# A helical minibinder against FlgN

The target is the FlgN protein from Peptostreptococcaceae.

Target sequence: MNPIDQFIAILSEELTINKKLLEISTQKKDVIINNDTKKLNQMVVQEQNSIKRIIHLEKLRGAVVSNIQKELGIEKIDNIKDIVNKIDENKASEIENIALNLKSVLKELEEKNNLNNKLLEVSLEYLELNLNLLTSRPEPKTYGKKAVEYNSRGTGFFDAKY

Starting binder sequence: MKDIEDDLEKFIKFVKIIKKFLKLLRKAIKEFLKVAKDDKGSKEFKKELKKALKNIEKFTELLDEMSELHYVEFLLKIQPKIIKPQFKFLKE

All structures and binding effects described here come from computation, and none has been measured.

## The middle of the binder's second helix and its flanks

The first variant combines F11S and Y71H, and predicted affinity is essentially unchanged. Histidine does what the binder's Tyr71 does, lying against target Val44 and hydrogen-bonding to Gln48. Position 11, in the first helix, has no lasting contact with the target as either phenylalanine or serine. The starting design remains the running best.

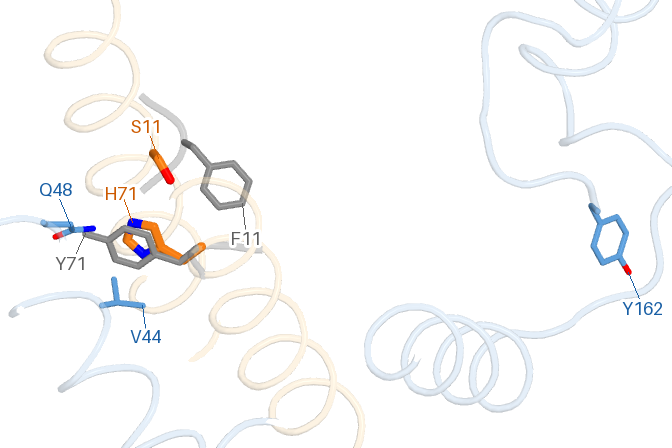
Y71H and F11S with target Val44, Gln48 and Tyr162; old side chains are gray, new ones orange and target residues blue. Dashes in these pictures mark polar contacts in a single prediction; the text goes by what most predictions agree on, which may be fewer bonds.

V72A with L76I is predicted to strengthen binding. The binder's Val72 touches target Lys28 and Leu120, whereas the smaller alanine sits against Leu40. Its Ile76 keeps the leucine's contacts with target Asn116 and Asn117, reaches Leu120 and makes a backbone hydrogen bond to Asn113. Less bulk at 72 may let the helix settle more comfortably, although the two effects cannot be separated. Both replacements are carried forward.

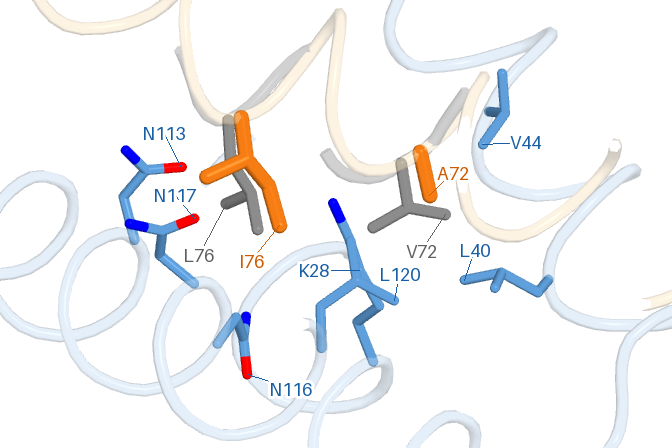
L76I and V72A among target Lys28, Leu40, Asn113, Asn116, Asn117 and Leu120.

With E68D and K77V, predicted affinity is lower. The shorter acid at 68 still meets target Thr37 and adds Asn41, while valine at 77 gives up the lysine's glancing contact with target Asn117. Elsewhere, the binder's Met66 loses target Phe158. These small shifts do not clearly explain the drop, and neither replacement is kept.

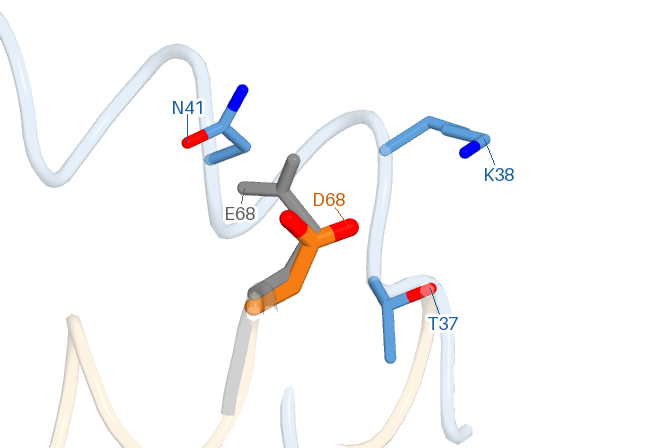
E68D beside target Thr37, Lys38 and Asn41.

Pairing E68A with I83L leaves the design about as likely to bind, by the model, so the running best stands. Alanine at 68 only grazes target Thr37, Leu40 and Asn41, suggesting that the acid is dispensable. Leucine at 83 retains target Leu109 but loses the isoleucine's contacts with Leu106 and Glu110, at no evident net cost.

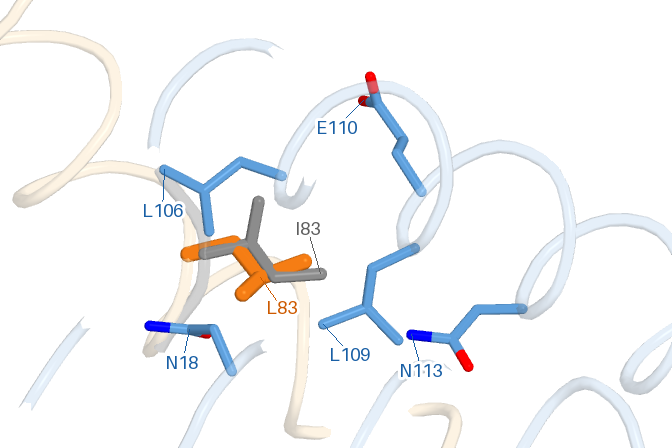
I83L with target Leu106, Leu109 and Glu110.

L62V, made alone, raises predicted affinity and joins the running best. The binder's Leu62 lies against target Asn130 and Leu131; valine keeps Leu131 and exchanges the polar asparagine for Leu127. A more fully hydrophobic setting plausibly suits this compact side chain. Farther along, the binder's Gln79 gains a hydrogen bond to target Asn113 as its Ile76 loses one, so the effect may not be entirely local.

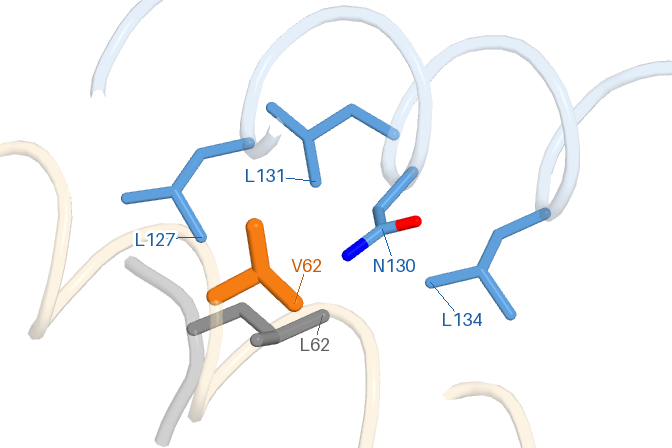
L62V against target Leu127, Asn130, Leu131 and Leu134.

I76K together with F87W is predicted to weaken binding sharply, and both are dropped. Lysine at 76 stays with target Asn113 but loses Asn116 and Asn117. Tryptophan at 87 keeps target Leu106 and trades Lys107 for Lys103. The binder's first helix also loses its contacts with target Phe157. Either a partly buried charge or an oversized ring could be disturbing the fit.

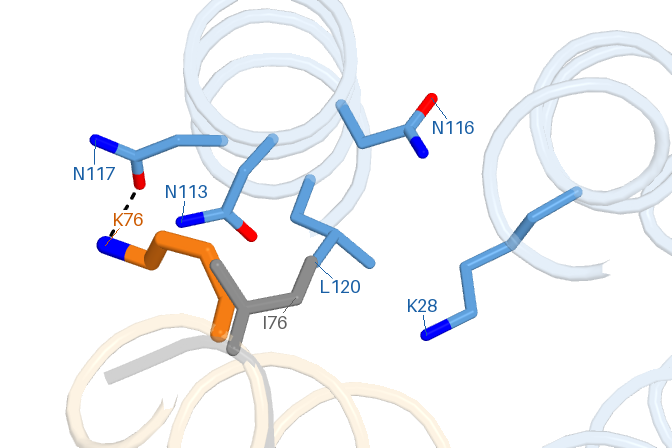
I76K near target Asn113, Asn116, Asn117 and Leu120.

The variant carrying E73M and K91G is more likely to bind, by the model. The binder's Glu73 puts a negative charge close to target Glu121. Methionine removes that charge and rests along target Leu120, Glu121 and Leu124. Binder position 91, in the terminal loop, only skims the target either way, so relief of repulsion and better packing at 73 are the likelier explanation, though they are not tested alone. Both replacements enter the running best.

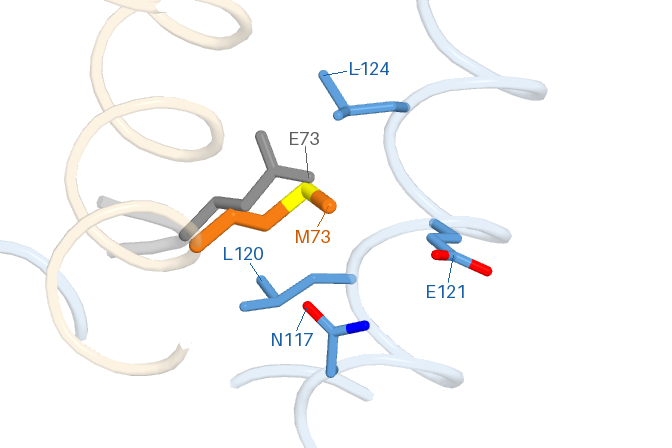
E73M with target Asn117, Leu120, Glu121 and Leu124.

Predicted affinity falls with F59R and I82K, which are not retained. Arginine at 59 preserves contact with target Leu131, Leu134 and Thr135 and hydrogen-bonds to the Leu134 backbone, but loses Phe157. The binder's Phe14 and Ile18 lose that ring too. Lysine at 82 keeps target Ile54, gives up Ile55 and hydrogen-bonds to Asn18. The new polar bonds apparently fail to repay the lost hydrophobic contact.

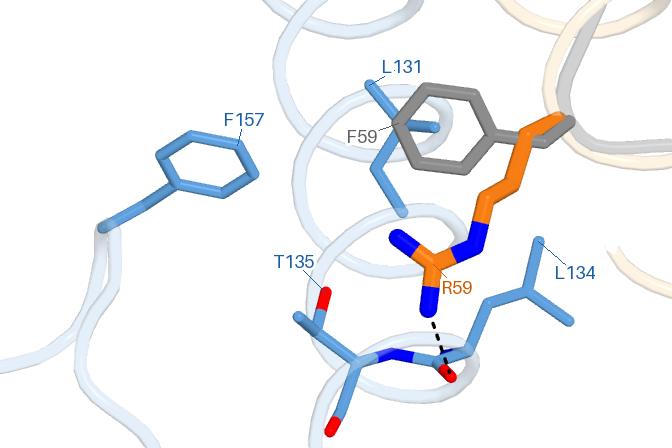
F59R beside target Leu131, Leu134, Thr135 and Phe157.

## The C-terminal end of the second helix

A72Y with F89L makes the design much less likely to bind, by the model, and the pair is discarded. Tyrosine at 72 retains the alanine's current partners, target Leu40 and Leu120, and adds Val44 and a hydrogen bond to Asn41. However, the binder's nearby Leu75 loses target Glu47 and Gln48, which may reflect crowding. Leucine at 89 keeps the backbone hydrogen bond with target Ile80 but lacks the phenylalanine's packing against Val65 and Ile80. Either site could contribute.

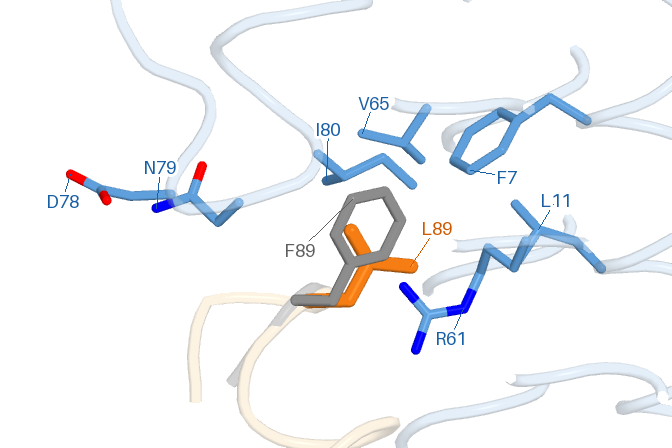
F89L among target Phe7, Arg61, Val65, Asn79 and Ile80.

F89M and L90Q have no appreciable effect on predicted affinity and are not adopted. Methionine at 89 holds target Phe7, Arg61 and the backbone bond with Ile80, while shedding packing against Val65, Asn79 and Ile80. Glutamine at 90 keeps target Ala99 and Leu102 but loses Lys103. Since similar losses at 89 are tolerated here, tyrosine at 72 becomes the stronger suspect in the previous variant.

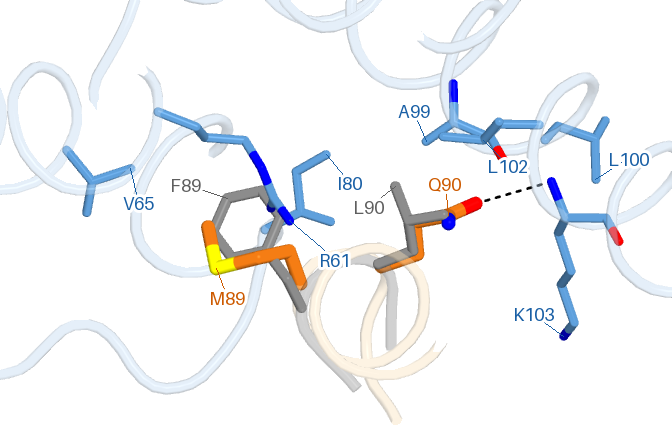
F89M and L90Q with target Arg61, Val65, Ile80, Ala99, Leu102 and Lys103.

Combining P85Q and F87L gives far lower predicted affinity, leaving the running best in place. The binder's Pro85 only brushes target Arg61, whereas glutamine hydrogen-bonds to Glu58. Leucine at 87 keeps target Lys103, Leu106 and Lys107 but no longer reaches Glu110. The binder's Ile78, Gln79 and Ile82 each lose an interaction as well. Removing a proline can alter the course of a helix, so a change in backbone shape may matter as much as the missing ring.

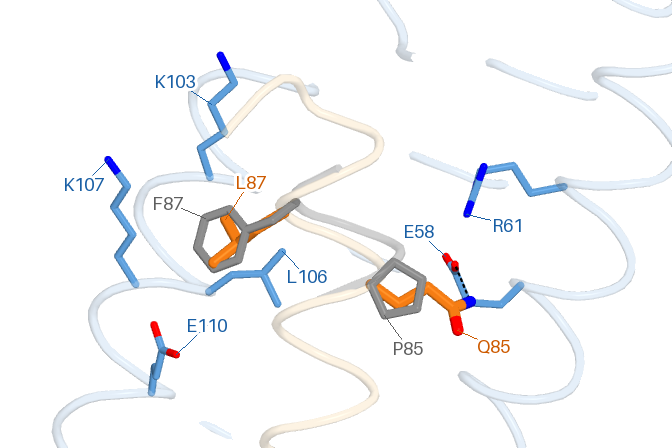
F87L and P85Q with target Glu58, Arg61, Lys103, Leu106, Lys107 and Glu110.

Q79M plus L90F is predicted to weaken binding and is set aside. Methionine at 79 touches target Leu21, Leu109 and Asn113 but cannot reproduce the glutamine's hydrogen bonds to Glu47 and Asn113. Phenylalanine at 90 keeps the leucine's partners and adds target Leu11 and Ile80. The extra nonpolar contact may not compensate for leaving polar groups unpaired, or the larger ring may crowd its site.

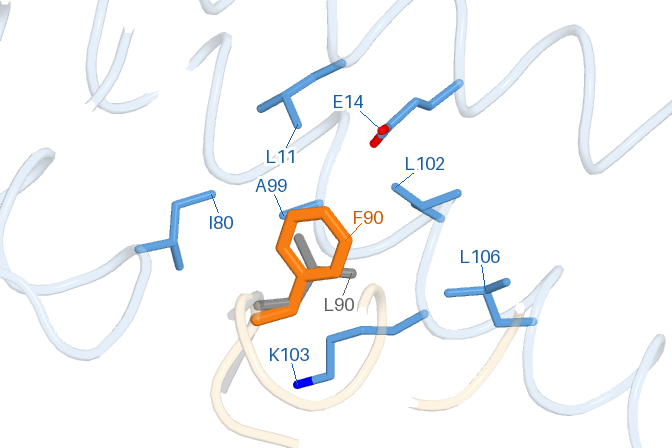
L90F among target Leu11, Ile80, Ala99, Leu102 and Lys103.

On its own, Q86L leaves predicted affinity about level. The binder's Gln86 hydrogen-bonds to target Asn18 and touches Glu58 and Leu106; leucine instead meets target Arg61, Leu102 and Leu106. Here, exchanging a hydrogen bond for hydrophobic contact seems to be an even trade. The running best keeps its glutamine.

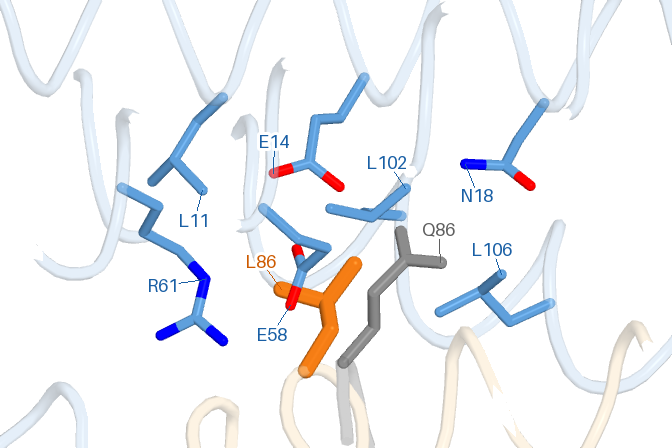
Q86L near target Asn18, Glu58, Arg61, Leu102 and Leu106.

## The surface around target Leu120 and Leu131

With L63R and M73Q, the design is less likely to bind, by the model, and neither is kept. Arginine at 63 makes fuller contact with target Leu131 than leucine does. Glutamine at 73 hydrogen-bonds to target Asn117 and Glu121 but abandons the methionine's packing against Leu120 and Leu124. Taken with E73M, this suggests that position 73 benefits from being hydrophobic as well as uncharged, although the arginine may share the blame.

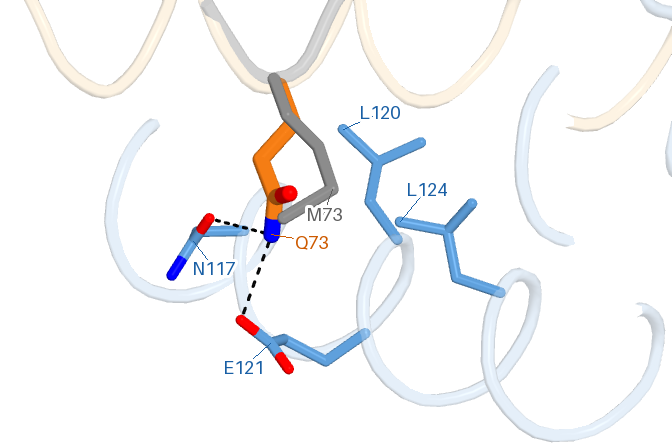
M73Q beside target Asn117, Leu120, Glu121 and Leu124.

K58F and A72K bring a large drop in predicted affinity and are not carried forward. Phenylalanine at 58 keeps target Leu134 and adds Asn130. Lysine at 72 keeps target Leu40 and Leu120 and, like tyrosine, extends to Val44, while the binder's Glu68 again loses its hydrogen bond to target Thr37. A long, charged side chain probably fits poorly among these nonpolar residues, though its effect is not isolated.

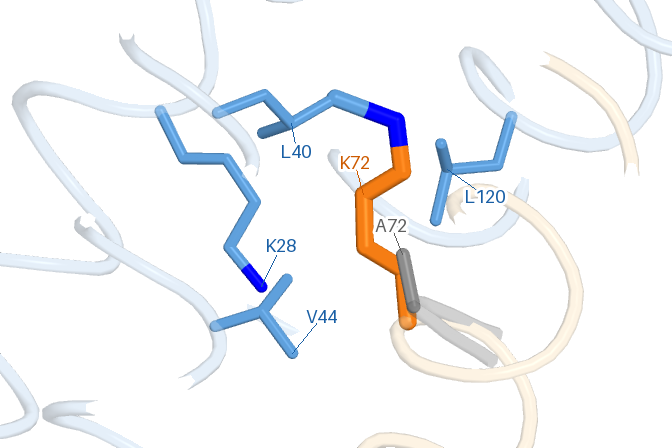
A72K with target Lys28, Leu40, Val44 and Leu120.

## The interface as a whole

The best design overall carries L62V, V72A, E73M, L76I and K91G, and its predicted affinity is far higher than that of the starting design. Its interface is modelled with confidence.

Final binder sequence: MKDIEDDLEKFIKFVKIIKKFLKLLRKAIKEFLKVAKDDKGSKEFKKELKKALKNIEKFTEVLDEMSELHYAMFLIKIQPKIIKPQFKFLGE

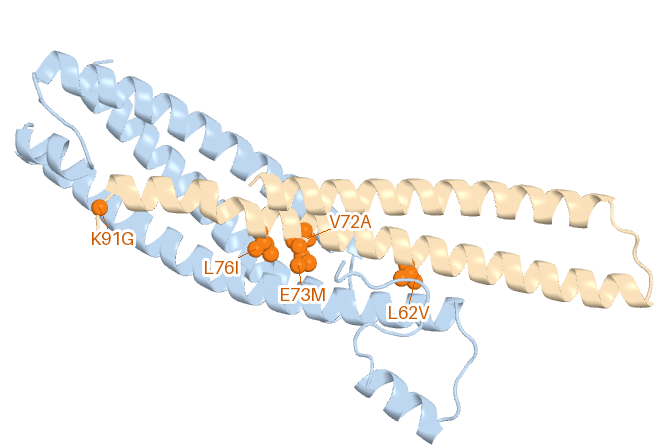
The whole final complex, with the target pale blue, the binder pale orange and the side chains that differ from the start as orange spheres.

The predictions favor a long helix with a mostly hydrophobic face. At one end, binder Phe59, Val62, Met66, Leu69 and Met73 cover the target's leucine-rich stretch from Leu120 to Leu134, while binder Phe14, Ile18 and Phe59 meet target Phe157. In the middle of the helix, the preferred arrangement is a small residue at 72, isoleucine at 76, and a glutamine at 79 that hydrogen-bonds to target Glu47 and Asn113. Binder Leu75, Ile78 and Ile82 cover the target from Val44 to Ile55. Toward the binder's C terminus, Pro85 and Phe87 are best kept, whereas positions 83, 86, 89 and 90 tolerate some change.

The model disfavors variants with bulk at binder position 72, an acid or amide at 73, or a positive charge at the hydrophobic positions 59, 76 and 82. Most of these preferences are inferred from paired replacements, and only the gain from valine at 62 is shown in isolation. Added hydrogen bonds do not reliably raise predicted affinity when they come at the expense of existing hydrophobic packing.